The binder covers a surface of PilO2, a type 4b pilus protein from Escherichia coli, that takes in an exposed strand edge, the end of a helix and several nearby loops. The binder is an 81-residue miniprotein that meets this surface mainly through its second helix and third strand.

Target sequence: MNPVVLLADPKVNHRVWAACLKWTPVVKKQRVPSHHKHKSHVKPRRLTSLKVTVGSRNSRGKISRLTGTGILTRPERNHYFSLALAFCSWVRNGYGVFRYSDKELLFLASINGQPAVMADLSGNDADVAQKVSLFLAMNEEPPEKWQVVSSLEHPDNWESIITRLSSAD

Starting binder: MTAREIEELARRNPAFARVVRRARLAADYVATERASPNARIRITLFVADGRLVVEIEVDELDEDGERVGSVFRFERDLPPQ

Folding the sequences together gives this model.
Amino acid sequence: MNPVVLLADPKVNHRVWAACLKWTPVVKKQRVPSHHKHKSHVKPRRLTSLKVTVGSRNSRGKISRLTGTGILTRPERNHYFSLALAFCSWVRNGYGVFRYSDKELLFLASINGQPAVMADLSGNDADVAQKVSLFLAMNEEPPEKWQVVSSLEHPDNWESIITRLSSAD
Amino acid sequence: MTAREIEELARRNPAFARVVRRARLAADYVATERASPNARIRITLFVADGRLVVEIEVDELDEDGERVGSVFRFERDLPPQ
């Protein structure tokens, strides 16, 4: 199981961005998902876990549910937000590679404005290269083509994702 | 369309065979990366709206012991002809 990556917001105290959530398209579990106030906001389920659920309409009007989960090794009194949901708020069909440490990259991808189940993961250059290749092999490119926000060859800093949220104000 | 019909088309049409291989890749990904070792997995291939669809149903227990169903869905355009 990949560990959750926690990144402190550079401007807002006690705001923490969570990456590497496991995104699962849930069908049979009938508990009512909570759509918290901020669309990227993640509600802690327990002292040691995060859970967020998003609903959307597909092109046929059907409602689907996508649940992101992750384990916190040290839960604290912070406000947790999904970095993948932030990315998806301004990328409808696309992906990006982001640096958050000297040796580790994040792969984020959006399909129809929702986190791709094969993305929201961390790894070295080779790990991410393999995952990008798999994502492209398995997912149909949309008519408008993938928006490539950043690449393995030119990764952006992870903070660029949240800077774009601020500029929308 | 049945699994037998899909296999027959793949034998006759290399472009269709490539689409089927990518559907198998999706099933392998779900089985190895997403499903727990004790999960029940059902794979359904069918054609809808000119697209080959693979749905992978995963039935497993979560960390609370509750039954959880998931449906992973991947689609690709069929080649012309």

All structures here are computer predictions, and every outcome is a calculation on the modelled interface rather than a measurement. Each step mutates the parent sequence, meaning the best design so far. Target residues are marked as such, and all others belong to the binder.

## Step 1: Glutamine and phenylalanine in helix 2

Problem: What does R22→Q/L25→F do to the starting design?

Solution: It underperforms badly in silico, with no reliable bound structure. In the parent, R22 lies against target A137 and hydrogen-bonds to its backbone, while L25 touches target L134. Glutamine may lack the reach, or phenylalanine may be too bulky. The parent stays.

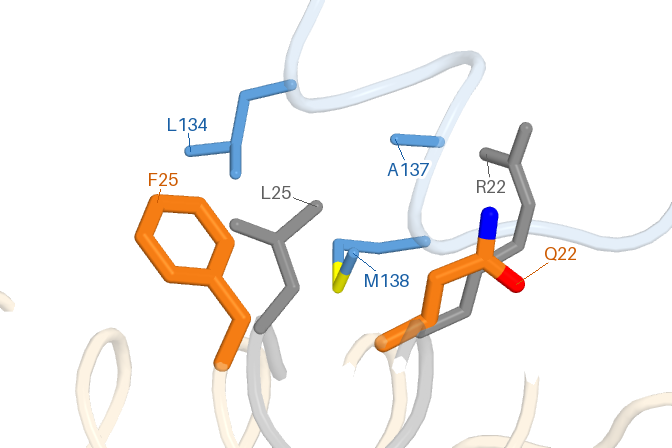
R22→Q/L25→F near target L134, A137 and M138, with old side chains gray, new ones orange and target residues blue. Only one of the repeated predictions is pictured each time, with dashes for its possible hydrogen bonds; some don't hold up in repeat predictions, and the text doesn't count them.

## Step 2: Lysine at 22

Problem: How does R22→K fare alongside D59→S in strand 2?

Solution: The pair is predicted to be strongly deleterious and is dropped. The model cannot place this binder with confidence. D59 has no persistent target contact, so suspicion falls on R22: lysine keeps the charge but lacks the broad guanidinium group that bonds to target A137. An effect of D59→S on the fold remains possible.

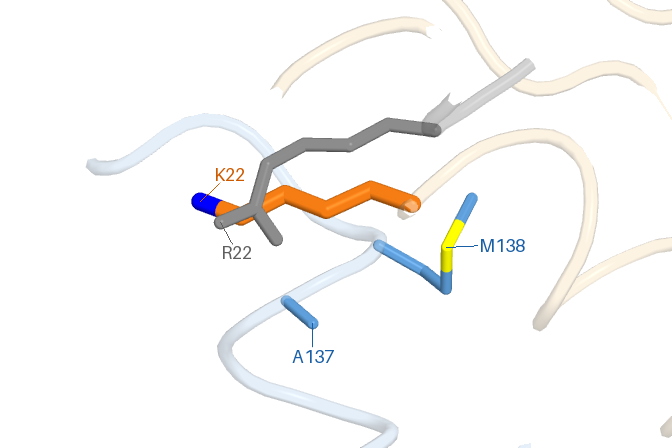
R22→K beside target A137 and M138.

## Step 3: Helix 2 and strand 3

Problem: What follows from Y29→E/R34→S in helix 2 with S70→Y in strand 3?

Solution: Affinity is expected to fall sharply, and no dependable pose emerges. Y29 normally packs against target M118 and M138 and bonds to the backbone of target V117. R34 bonds to target W23, T24 and V117, whereas S70 only grazes the target. A charge among methionines and a serine too short for those bonds are both plausible causes. Nothing carries forward.

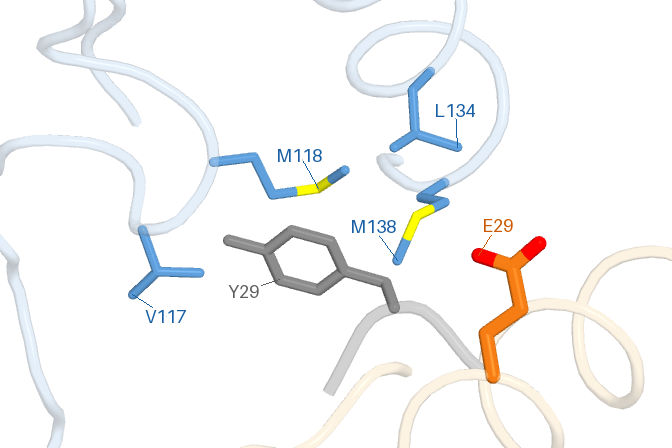
Y29→E with target V117, M118, L134 and M138.

## Step 4: Alanine at 29, arginine at 69

Problem: How does Y29→A/G69→R compare with the parent?

Solution: It performs far worse in silico, leaving the binding mode unresolved. Alanine removes the ring and hydroxyl of Y29. G69 pairs backbone to backbone with target V27 and K28, so arginine could bring like charges together near that lysine. Either mutation may be responsible, and both are discarded.

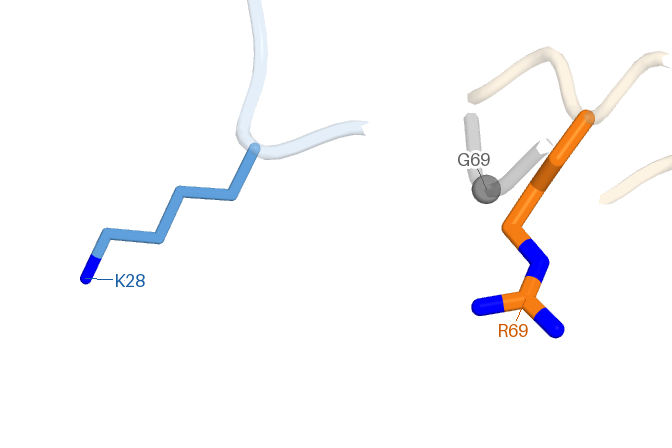
G69→R beside target K28.

## Step 5: Phenylalanine at 69

Problem: What happens with G69→F and, in helix 1, A3→E?

Solution: The combination is predicted to be beneficial and becomes the parent sequence. F69 preserves the backbone pairing and adds packing against target K28. Phenylalanine also suits a strand better than glycine does. Elsewhere, D77 loses its contact with the like-charged target E140. Position 3 stays clear of the target, making F69 the likelier contributor, though it is not tested alone.

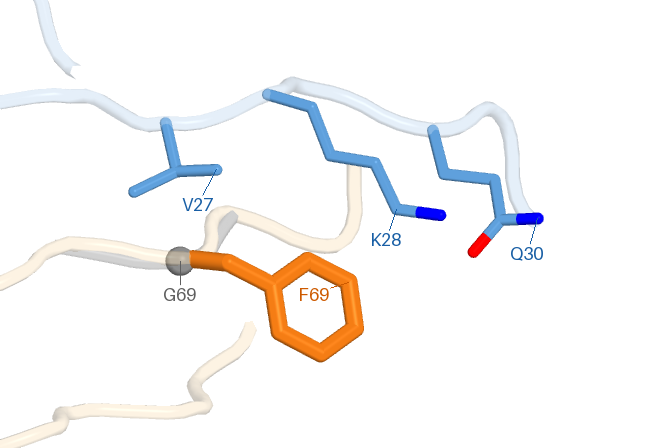
G69→F with target V27, K28 and Q30.

## Step 6: Lysine at 34

Problem: What is the effect of R18→A/R34→K in helix 2?

Solution: These mutations are expected to reduce affinity and are not kept. K34 still bonds to the backbone of target W23 and V117 and gains a backbone bond to target K22, but the bond to target T24 disappears. Position 18 has no steady contact either way. Arginine probably serves this cluster of acceptors better because it donates hydrogen bonds in more directions.

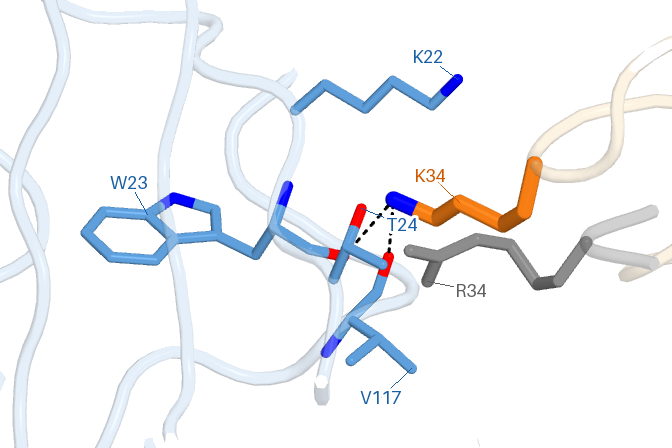
R34→K among target K22, W23, T24 and V117.

## Step 7: Strands 2 and 3

Problem: Where does E55→S/V71→F/D77→H leave the design?

Solution: The set is predicted to be neutral, so the parent stands. S55 gives up a hydrogen bond to target S59. F71, like valine, pairs with target P25 and packs on target V27. H77 removes a negative charge near target E141 and bonds to target E140, while D49 gains a salt bridge to target R60. Gains and losses may cancel.

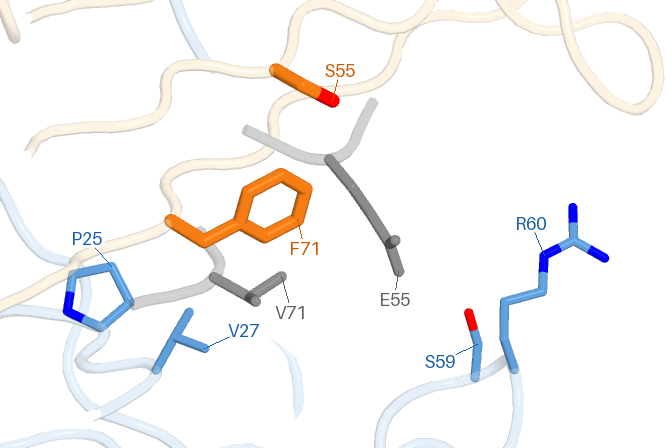
V71→F and E55→S near target P25, V27, S59 and R60.

## Step 8: Aliphatic residues at 33 and 72

Problem: How does the interface respond to E33→L/F72→I?

Solution: The variant underperforms severely in silico and is set aside without a credible docked structure. E33 only brushes target K131 in this parent, but F72 packs against target P25 and V117. Branched isoleucine may fail to fill the space of the flat ring, although L33 could also contribute.

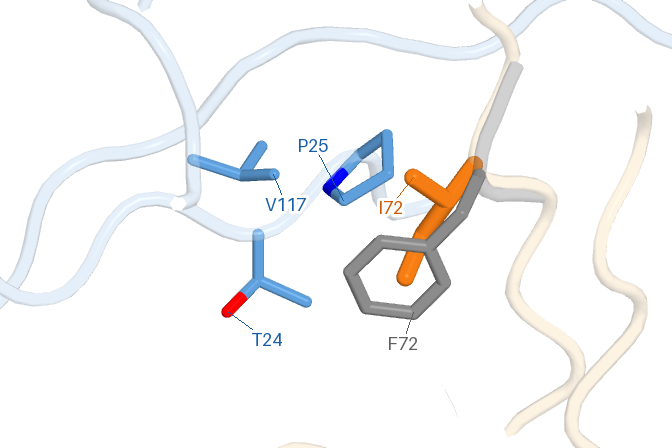
F72→I with target T24, P25 and V117.

## Step 9: Arginine at 54, serine at 77

Problem: What comes of V54→R in strand 2 with D77→S in strand 3?

Solution: This design outperforms the parent in silico and replaces it. S77 sheds the charge near target E141 and bonds to target E140 through both backbone and side chain. Position 54 makes no lasting contact, but R51 gains a salt bridge to target E140. Less negative charge plausibly suits this acidic patch, though H77 makes similar bonds in step 7 without a net gain.

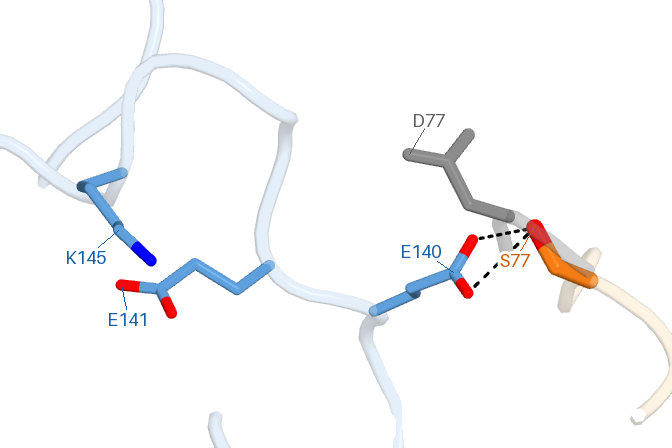
D77→S near target E140, E141 and K145.

## Step 10: Isoleucine at 53, serine at 76

Problem: What does V53→I/R76→S do in strands 2 and 3?

Solution: It is predicted to be deleterious and is not adopted. R76 bonds to the backbone of target A137 and M138 and rests against target E140, which S76 scarcely reaches. Neither residue at 53 engages the target. The lost arginine contacts may explain the decline in this background.

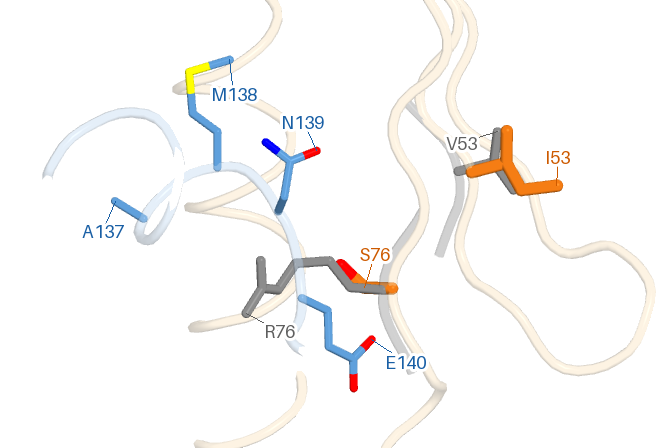
R76→S/V53→I with target A137, M138, N139 and E140.

## Step 11: Positions 33, 55 and 68

Problem: How does E33→I/E55→Y/V68→D fare?

Solution: A large loss of affinity is expected, and the pose becomes uncertain. In this parent, E33 forms a salt bridge with target K131, V68 packs against target V26 and K29, and E55 has no stable partner. Aspartate is a poor strand former and cannot replace valine's nonpolar packing, but it is only one suspect. The parent is retained.

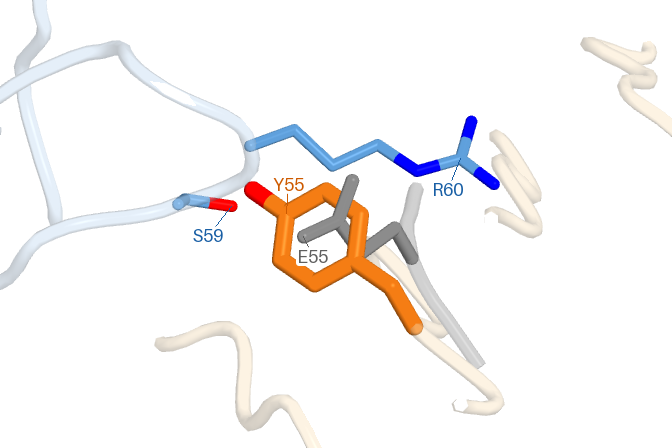
E55→Y near target S59 and R60.

## Step 12: Charged strand residues

Problem: What results from E55→G/E57→L/R67→A?

Solution: The trio is predicted to be highly deleterious, yields no trustworthy complex and is dropped. Neither glutamate holds a steady contact here, and R67 pairs with target Q30 through backbone atoms that alanine also has. The contacts do not explain the result, though glycine might destabilize the binder's sheet.

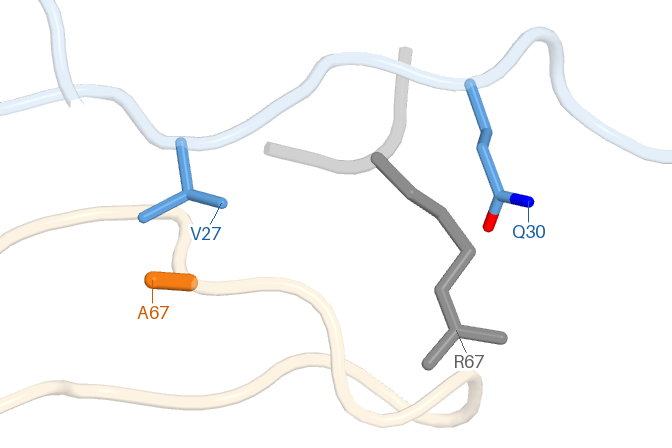
R67→A beside target V27 and Q30.

## Step 13: Aromatics at 62 and 64

Problem: What happens with D62→F/D64→Y, in strand 2 and the following loop?

Solution: The design falls far behind the parent in silico, with no convincing placement on the target. D62 forms a salt bridge with target K29, and D64 with target R46. Aromatic rings cannot supply these charge pairs and may also disturb the turn. Both aspartates stay.

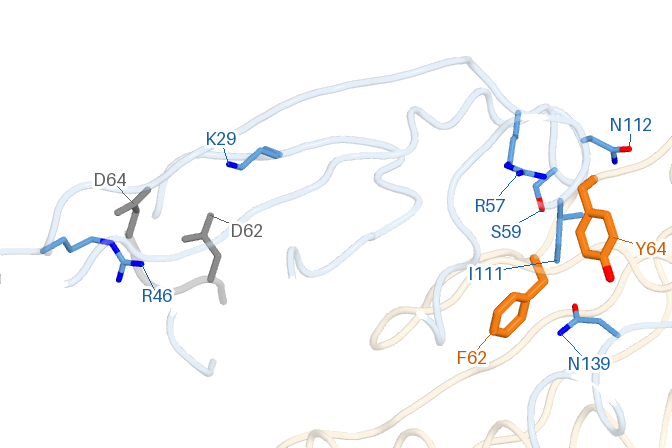
D64→Y/D62→F with target residues including K29 and R46.

## Step 14: Aspartate in a loop

Problem: What if the loop mutation N38→D joins V53→I/R76→S?

Solution: Together they are expected to enhance affinity, and all three enter the parent sequence. S76 again loses the arginine's bonds, and the bridge from D64 to target R46 disappears, but R22 now packs against target M138, N139 and E140. Only N38→D separates this design from step 10, so it accounts for the reversal. Since D38 has no steady target contact, its effect is presumably indirect.

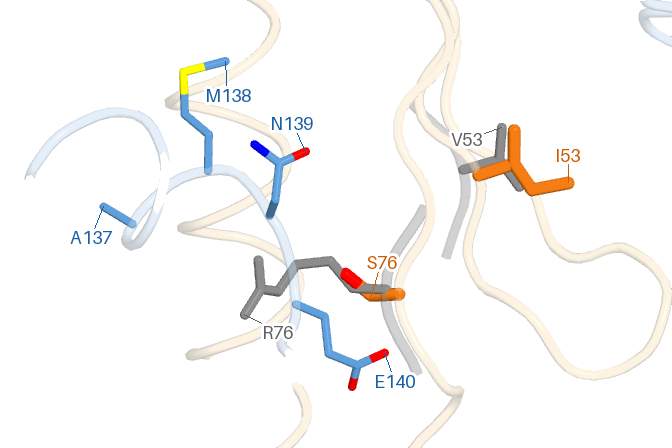
R76→S/V53→I beside target A137, M138, N139 and E140.

## Step 15: Leucine at 34, methionine at 74

Problem: How does R34→L/F74→M compare with the parent?

Solution: It is predicted to be very deleterious and is discarded. L34 packs on target V117 and makes a backbone bond to target K22, but loses the bonds to target W23, T24 and V117. Y29 also loses its bond to target V117, and M74 fails to keep phenylalanine's contact with target M138. Both the polar network and the packing appear to suffer.

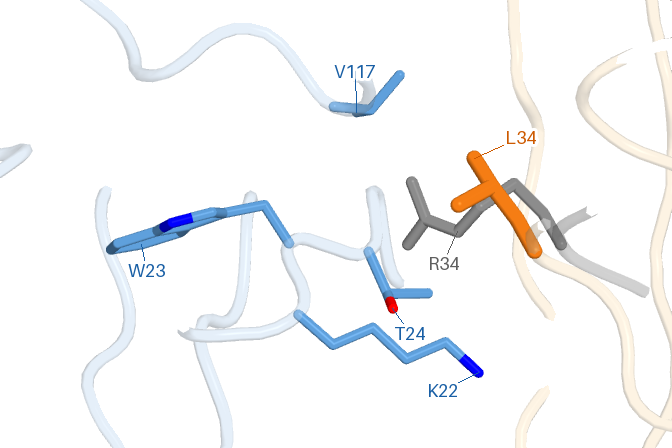
R34→L among target K22, W23, T24 and V117.

## Step 16: Strands 1 and 2

Problem: What is the effect of F46→S/E55→D?

Solution: The pair underperforms in silico, leaving the parent in place. F46 lies against target R60 and E55 bonds to target S59, and neither shorter replacement holds a contact. Since E55 is also lost in the neutral step 7, the missing ring may matter more.

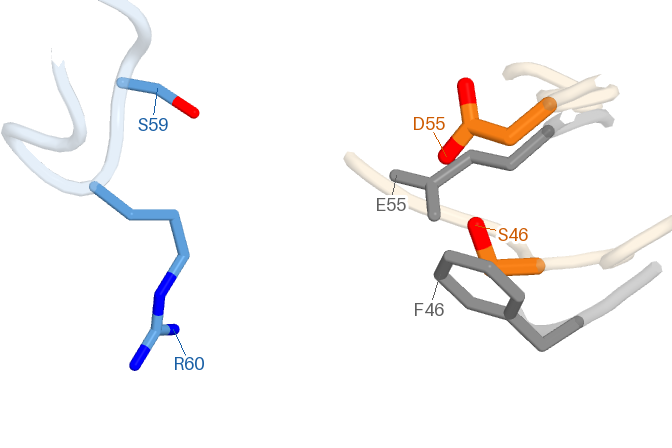
E55→D/F46→S with target S59 and R60.

## Step 17: Phenylalanine at 22, aspartate at 73

Problem: What does R22→F/R73→D do?

Solution: It is expected to reduce affinity greatly and is not kept. F22 touches target E140 but loses target M138 and N139, and S77 no longer bonds to target E140. R34 also ends up near the like-charged target K22. New contacts from D73 to target N58, R18 to target E140 and F74 to target V117 apparently cannot compensate.

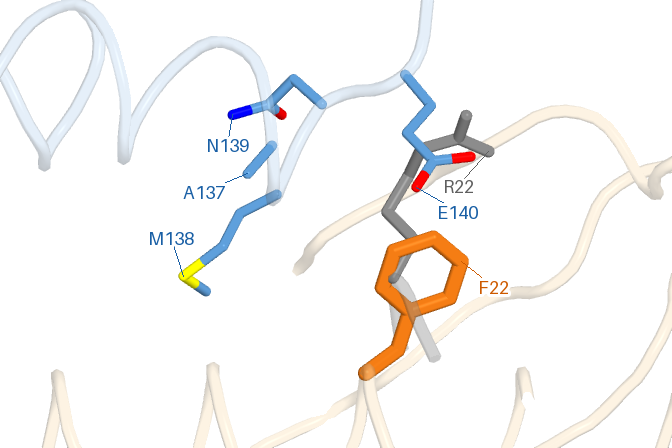
R22→F near target A137, M138, N139 and E140.

## What the target wants

The best design comes from step 14 and carries A3→E/N38→D/V53→I/V54→R/G69→F/R76→S/D77→S. It far outperforms the start in silico, with a confidently predicted interface.

Final binder: MTEREIEELARRNPAFARVVRRARLAADYVATERASPDARIRITLFVADGRLIREIEVDELDEDGERVFSVFRFESSLPPQ

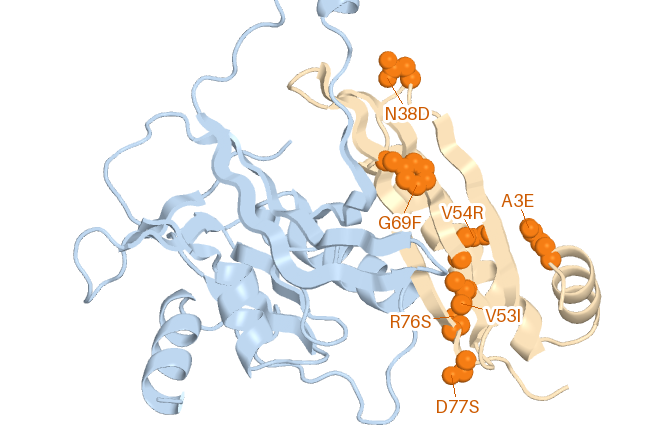
The final complex, with the target pale blue, the binder pale orange and side chains that differ from the start as orange spheres.

The predictions favor a binder strand that pairs with target P25, V27, K28 and Q30 through the backbone of positions 67, 69 and 71, with nonpolar side chains at 68, 69 and 71. They also favor L25 and aromatic rings at 29, 72 and 74 over the nonpolar patch around target V117, M118 and M138. Arginine is preferred at 34, to bond with target W23, T24 and V117, and at 22, to lie along target M138 to E140.

Around this core, the models favor acids at 57, 62 and 66 facing target K62 and K29, a ring at 46 against target R60, and R51 with an uncharged S77 beside target E140. D38 helps in the one background tested, despite making no steady contact.

The predictions argue against shrinking the interface rings, replacing R22 or R34 even with lysine, and removing the aspartates at 62 and 64. Because mutations arrive in groups, these preferences for individual positions remain inferences.